Tuning an antibody Fv against a Mesorhizobium DUF982 protein

The surface covered by this antibody was a largely helical face of a DUF982 domain-containing protein from an unclassified Mesorhizobium. Nonpolar side chains filled its middle, with basic residues around the rim. All structures and binding effects described here were computed, not measured.

Target sequence: MEGDVRHNISDVQAAREQLVQWTKRGPKWYLAAGACLASIDGKLPPHVARRAFIEAGIEEGTLLYDPEG

Starting Fv: VH: QVQLQQSGAELVKPGASVKLSCKASGYTFTDYQMQWVKQRPGQGLEWIGEIFPAIGLINYNQKFKGKATLTVDTSSSTAYMQLSSLTSEDSAVYYCANRQAVIDYWGQGTTLTVSS VL: DVVMTQTPLSLPVSLGDQASISCRSSQSLSDSLGPNPLHWYLQKPGQSPKLLIYKISNRASGVPDRFSGSGSGTDFTLKISRVEAEDLGVYFCSQSSILSATFGGGTKLEIK

Predicted starting complex, target first:
Amino acid sequence: MEGDVRHNISDVQAAREQLVQWTKRGPKWYLAAGACLASIDGKLPPHVARRAFIEAGIEEGTLLYDPEG
Amino acid sequence: QVQLQQSGAELVKPGASVKLSCKASGYTFTDYQMQWVKQRPGQGLEWIGEIFPAIGLINYNQKFKGKATLTVDTSSSTAYMQLSSLTSEDSAVYYCANRQAVIDYWGQGTTLTVSS
Amino acid sequence: DVVMTQTPLSLPVSLGDQASISCRSSQSLSDSLGPNPLHWYLQKPGQSPKLLIYKISNRASGVPDRFSGSGSGTDFTLKISRVEAEDLGVYFCSQSSILSATFGGGTKLEIK
């Protein structure tokens, strides 16, 4: 979940690249996009961006629940 | 229906500060960014910045850093913009507007006049 | 920073004329997060701006079909097929990214 600072930044950049591909773009998507970009700029903790990204994934339908459960 | 109700006109002296308000209704306040836009008389629109109410994230136009401070009170669904160290160049109409994909709903504007 | 340049600054027309307003961006607007971020607003005298066209070519709710938007890359156009009195005012193009927005300088549509 929280890795070292370099790992968390890399996770956020990967999340940003995934967000680009999503199509529904509801409120959670815009929050996640803003949070990811701000986190990359050092203005927001990466874990805030990660939580926003998970909610956007649920909204898009790519992360409904943990299938490994 | 979405409504953004802005505070009334302000007349202030140079060097003072002012805090403008924008009360939102008709939507979930924390779902959408709140934008602020400046329009001087006879001039175009200048984007000041935005705030994401859910997380308090603020993005400023670099021109307005140090001039504008954006805040929200989520319990009252109200956004605020404080303008500091006022000069005549700050005399303008200031709009709030909500945003998701696009700036869609605008408040009625608040006229700020900075005069000795 | 993205600069939006509108032409003309003033567009005098007769009622019933076709009008065409140009907007050019300093950079391509087809970025990875917003492939069609160009929008148009109309501000009538004494009023707030109102969304007219979003994402290049989509009319906002209640906007008559005489308004159309087009363009790609850096060049965008708003057309009004038959100007009516209610169309008079200042038109702004705008781009928005996730972290910012910019507006063009405006085009005043007025009766000659």

Numbering is sequential along each chain. Antibody residues carry VH or VL, and unprefixed residues belong to the target. Each trial was built on the baseline, the best design up to that point.

Trial 1. VH L57Y replaced a CDR-H2 leucine that lay against G34 and A38. Relative to the starting design, it was predicted to favor complex formation, and it became the baseline. The tyrosine kept A38, gave up G34 and reached the loop residues K43 and L44, while VL L33 lost touch with W29. The longer, flat side chain probably suited this edge because it could cover both a leucine and the aliphatic stem of a lysine.

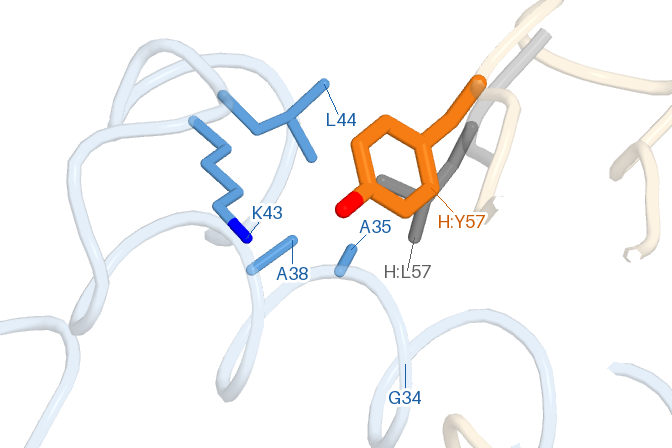
VH L57Y beside G34, A35, A38, K43 and L44, with the old side chain gray, the new one orange and target residues blue. Only one of the repeated predictions is pictured each time, with dashes for its possible hydrogen bonds; the discussion ignores those that don't recur across predictions.

Trial 2. VH I55L changed the branching of a CDR-H2 side chain that touched L31 and V48. With it applied, predicted binding was greatly reduced. The leucine traded both partners for A35, and VL L33 regaining W29 did not compensate. Since the two isomers are similarly hydrophobic, shape was the likely problem.

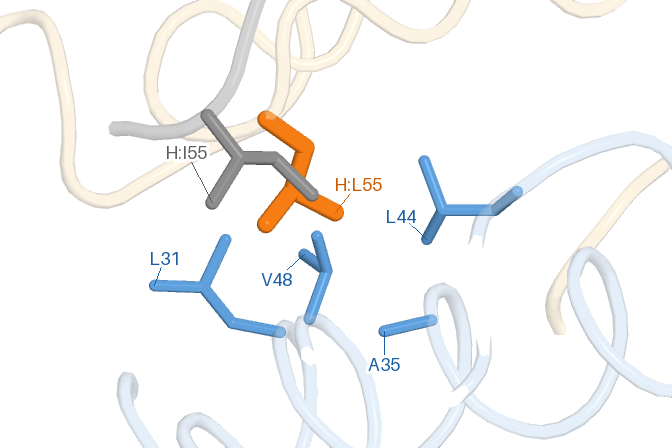
VH I55L with L31, A35, L44 and V48.

Trial 3. VH D31Y put an aromatic ring in CDR-H1, where the aspartate had rested on P27. The computed verdict on binding was strongly unfavorable. No reliable pose emerged, so there were no new contacts to inspect. Extra bulk, or the loss of an acid near K28, may have been responsible.

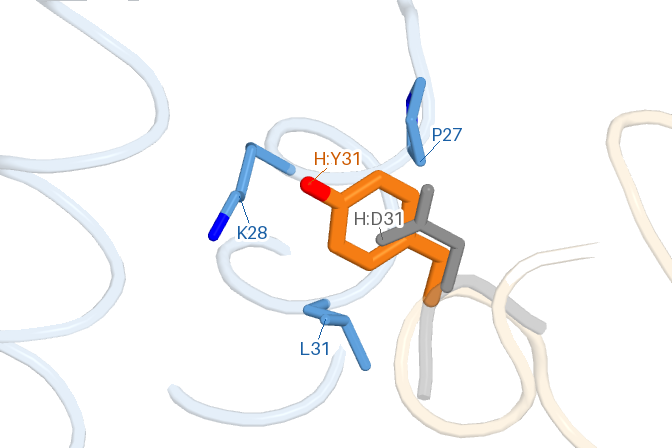
VH D31Y with P27, K28 and L31.

Trial 4. VL L99V shortened a CDR-L3 leucine that covered G34, L37 and A38. Under this substitution, predicted affinity fell steeply, and the complex could not be modelled with confidence. Glycine and alanine leave a helix surface low, and I suspect valine lacked the reach to fill that space.

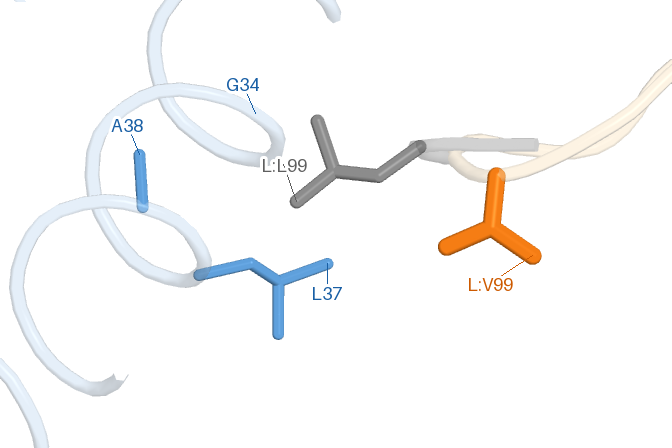
VL L99V with G34, L37 and A38.

Trial 5. VH F52L removed a CDR-H2 ring that sat on L31 and G34. As I read the prediction, it was a large loss for binding, with no dependable placement of the Fv. A flat ring can lie close over a helical glycine, which a branched leucine would presumably do less well.

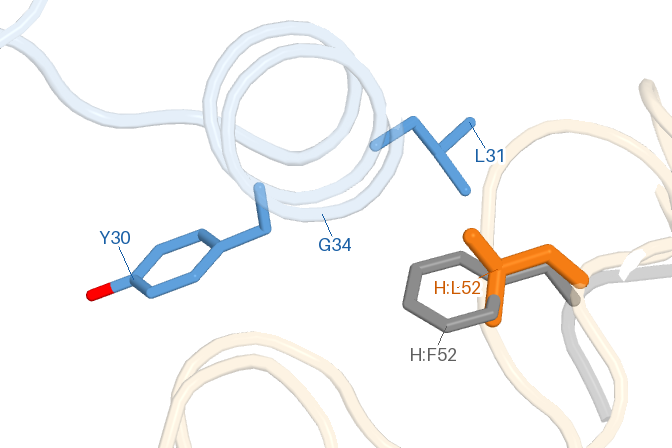
VH F52L with Y30, L31 and G34.

Trial 6. VH A101E introduced an acid at a CDR-H3 position that contacted Y30. Predicted binding improved, and the substitution joined VH L57Y in the baseline. The glutamate still touched only Y30 and formed no salt bridge with the target, so its contacts did not explain the gain.

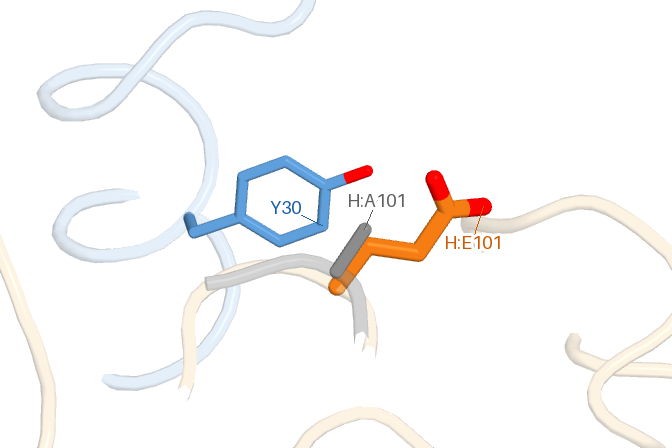
VH A101E with Y30.

Trial 7. VH D31P replaced the CDR-H1 aspartate, which in this baseline both touched P27 and formed a salt bridge with K28. The proline appeared to disfavor complex formation strongly, and the model gave no trustworthy pose. Proline constrains the backbone, but since tyrosine had also fared badly, losing the aspartate itself was the simpler explanation.

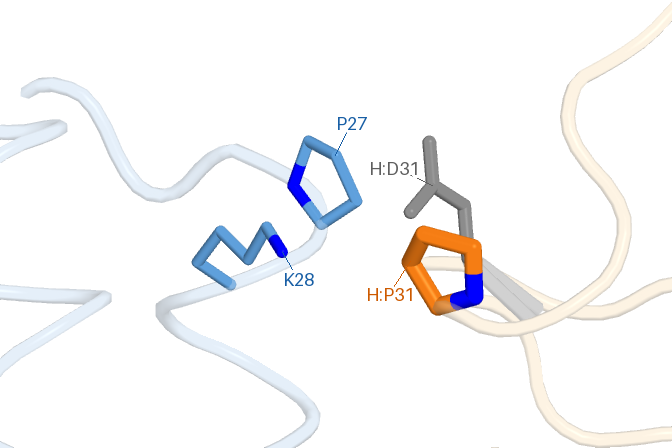
VH D31P with P27 and K28.

Trial 8. VH D31V + VL S32W + VL I98V altered three loops. The aspartate had engaged P27 and K28, the CDR-L1 serine had only grazed V20, and the CDR-L3 isoleucine had covered W29, Y30, A33 and L37. With all three applied, binding was expected to be much weaker, and the pose was uncertain. Removing VH D31 could have been enough, but the contributions could not be separated.

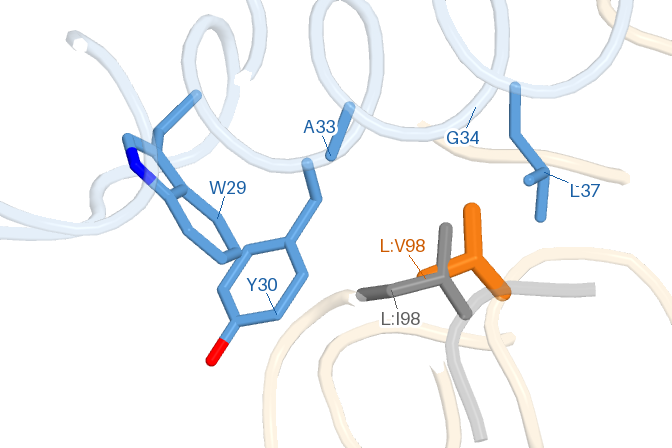
VL I98V with W29, Y30, A33, G34 and L37.

Trial 9. VL S32D placed an acid where the serine had brushed V20. Its computed effect on binding was roughly neutral, and it was not kept. The aspartate lay against L37 with no charged partner on the target, which may be why it added nothing.

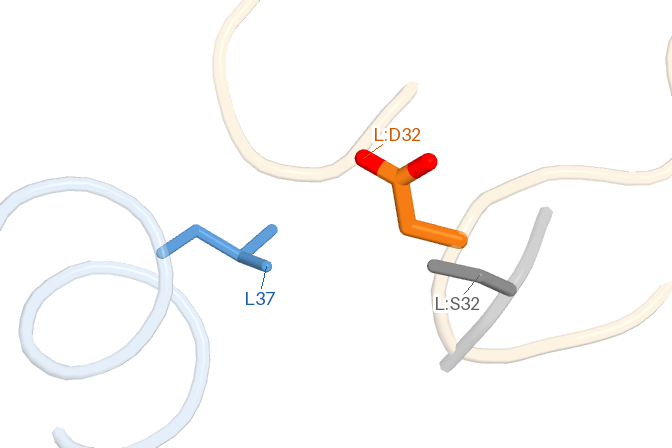
VL S32D with L37.

Trial 10. VL I98Y enlarged the residue covering W29, Y30, A33 and L37. Modelled affinity dropped sharply. The tyrosine kept A33 and L37 and hydrogen-bonded to the A33 backbone, but it lost both aromatic partners and the Fv shifted. In CDR-H2, VH F52 lost L31, VH I55 lost V48 and VH Y57 lost L44. New contacts from VH Q33 to Y30 and from VH Y57 to L37 and D41 did not make up for that. The ring was probably too large to fit without disturbing the heavy chain's packing.

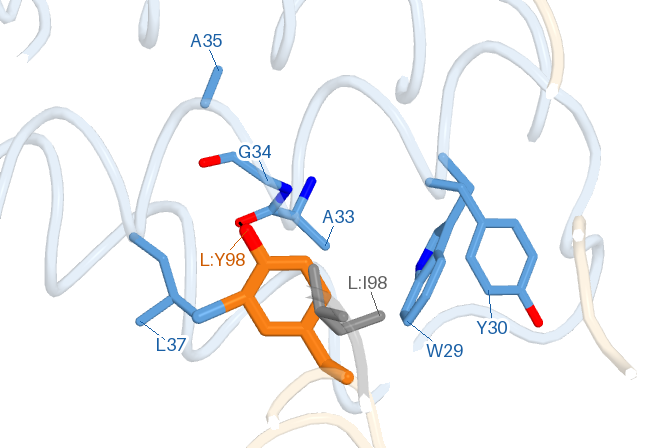
VL I98Y with W29, Y30, A33, G34, A35 and L37.

Trial 11. VH D31R + VH F52L + VL S32E reversed the charge facing P27 and K28, removed the ring over L31 and G34, and acidified the position skimming V20. I took the prediction as a heavy loss for binding, again without a credible pose. VH F52L had been damaging alone, and an arginine near K28 could have added repulsion. The effect of the glutamate remained unknown.

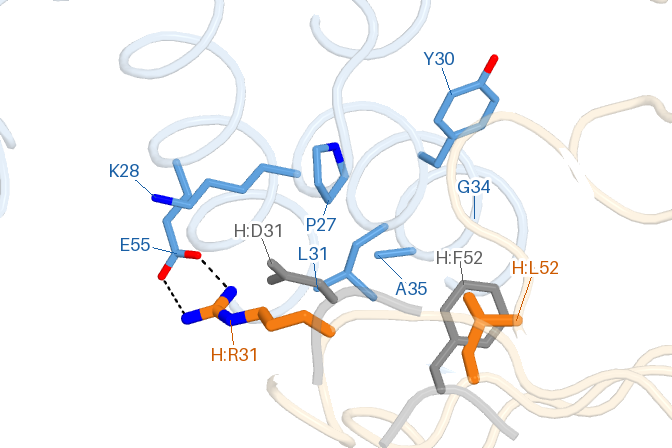
VH D31R and VH F52L with P27, K28, Y30, L31, G34, A35 and E55.

Trial 12. VH Q100E turned a CDR-H3 amide lying on P27 and Y30 into an acid. Computed binding deteriorated badly, and no convincing complex was obtained. The two side chains are nearly the same shape, which pointed to chemistry. The new charge was partly covered, presumably, and next to VH E101. Glutamate also lacks the amide's hydrogen-bond donor, although the glutamine's bond to the R25 backbone in the starting design was no longer evident in this baseline.

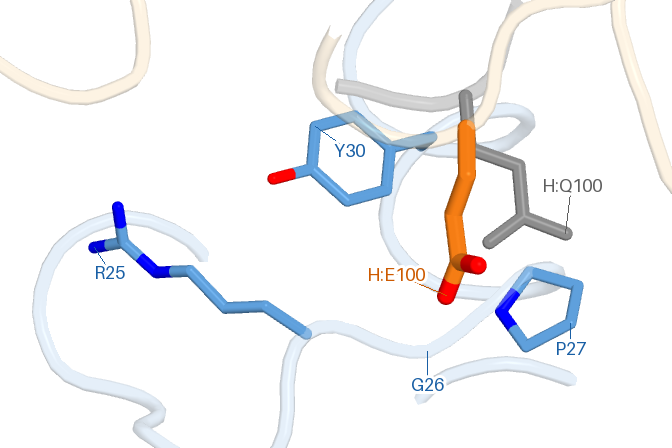
VH Q100E with R25, G26, P27 and Y30.

Trial 13. VL S32D + VL G34D + VL L38F reworked CDR-L1. The serine had made glancing contact with V20, and the other two had no consistent target partner. Together they were predicted to favor complex formation, and all three entered the baseline. VL D32 now formed a salt bridge with R16 and lay against V20, though close to the like charge of E17. VL D34 and VL F38 still made no lasting contact, while VL L33 lost A33 and VL I98 lost W29 and Y30. Since VL S32D alone had been neutral, one or both companions may have reshaped the loop to present the aspartate to R16.

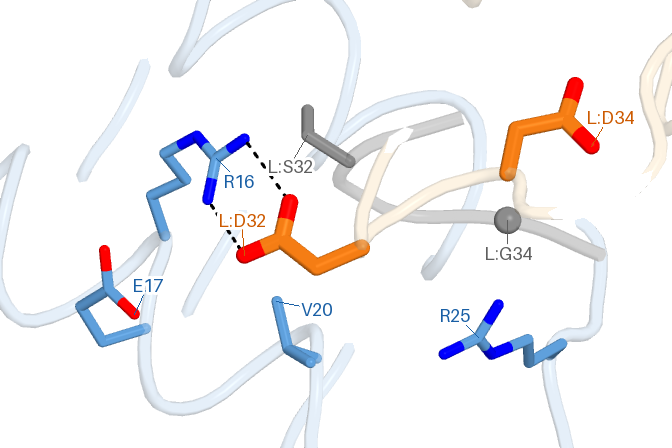
VL S32D and VL G34D with R16, E17, V20 and R25.

Trial 14. VH A54G + VH Y57Q + VL I98R replaced an alanine on L31, the tyrosine on A38, K43 and L44, and the isoleucine on A33 and L37. With this set, expected binding was far weaker. The glycine had no stable contact, the glutamine kept only L44, and VH I55 lost L31. The arginine retained L37 and paired with D41, VL D31 paired with R16, and VL D32 was no longer close to E17. Two new salt bridges apparently could not offset the lost nonpolar packing, though no single substitution could be blamed.

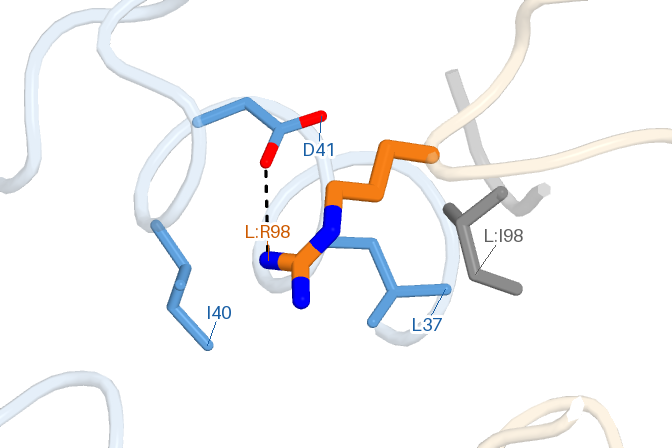
VL I98R with L37, I40 and D41, the old binder superposed on the new pose.

Trial 15. VL L33F enlarged a CDR-L1 leucine that touched R16, L19, V20, W29 and L37 and made a backbone hydrogen bond to R25. The prediction for binding was essentially neutral, so the leucine stayed. Phenylalanine preserved all those interactions and added A33. VL I98 also recovered W29 and Y30, and VL D32 was no longer near E17. The site seemed to accommodate either hydrophobe, and the extra contacts brought no clear benefit.

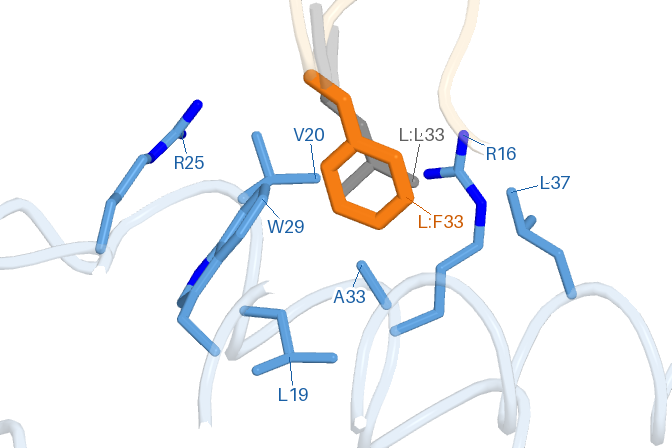
VL L33F with R16, L19, V20, R25, W29, A33 and L37.

The best design overall came from trial 13 and carried VH L57Y + VH A101E + VL S32D + VL G34D + VL L38F. It had a confidently modelled interface and was predicted to bind far better than the starting Fv.

Final Fv: VH: QVQLQQSGAELVKPGASVKLSCKASGYTFTDYQMQWVKQRPGQGLEWIGEIFPAIGYINYNQKFKGKATLTVDTSSSTAYMQLSSLTSEDSAVYYCANRQEVIDYWGQGTTLTVSS VL: DVVMTQTPLSLPVSLGDQASISCRSSQSLSDDLDPNPFHWYLQKPGQSPKLLIYKISNRASGVPDRFSGSGSGTDFTLKISRVEAEDLGVYFCSQSSILSATFGGGTKLEIK

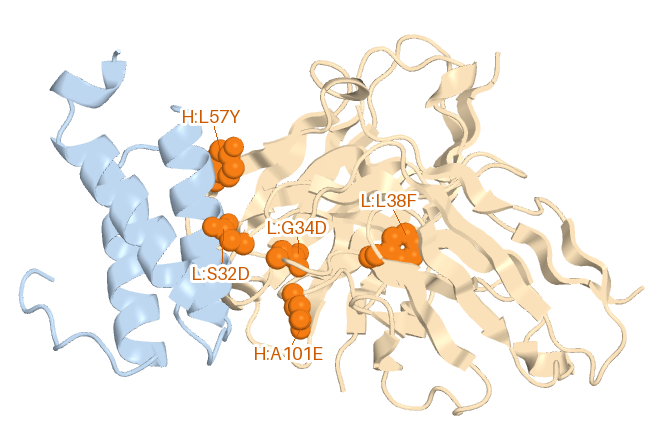
The final complex, with the target pale blue, the binder pale orange and side chains differing from the start as orange spheres.

For this target, the predictions favored closely fitted nonpolar side chains over the helical face. On the heavy chain, that meant a ring at VH 52 over G34, isoleucine at VH 55 against L31 and V48, and tyrosine at VH 57 reaching K43 and L44. On the light chain, it meant leucine or phenylalanine at VL 33 against V20 and W29, isoleucine at VL 98 on A33 and L37, and leucine at VL 99 across G34, L37 and A38.

The preferred polar residues were aspartate at VH 31 beside P27 and K28, neutral glutamine at VH 100, and glutamate at VH 101 by Y30. Aspartate at VL 32 facing R16 was favored only in the set with VL G34D + VL L38F. The models argued against replacing VH D31, acidifying VH 100, shrinking VH 52 or VL 99, changing the branching at VH 55, putting a bulky ring at VL 98, or trading central packing for salt bridges at the rim.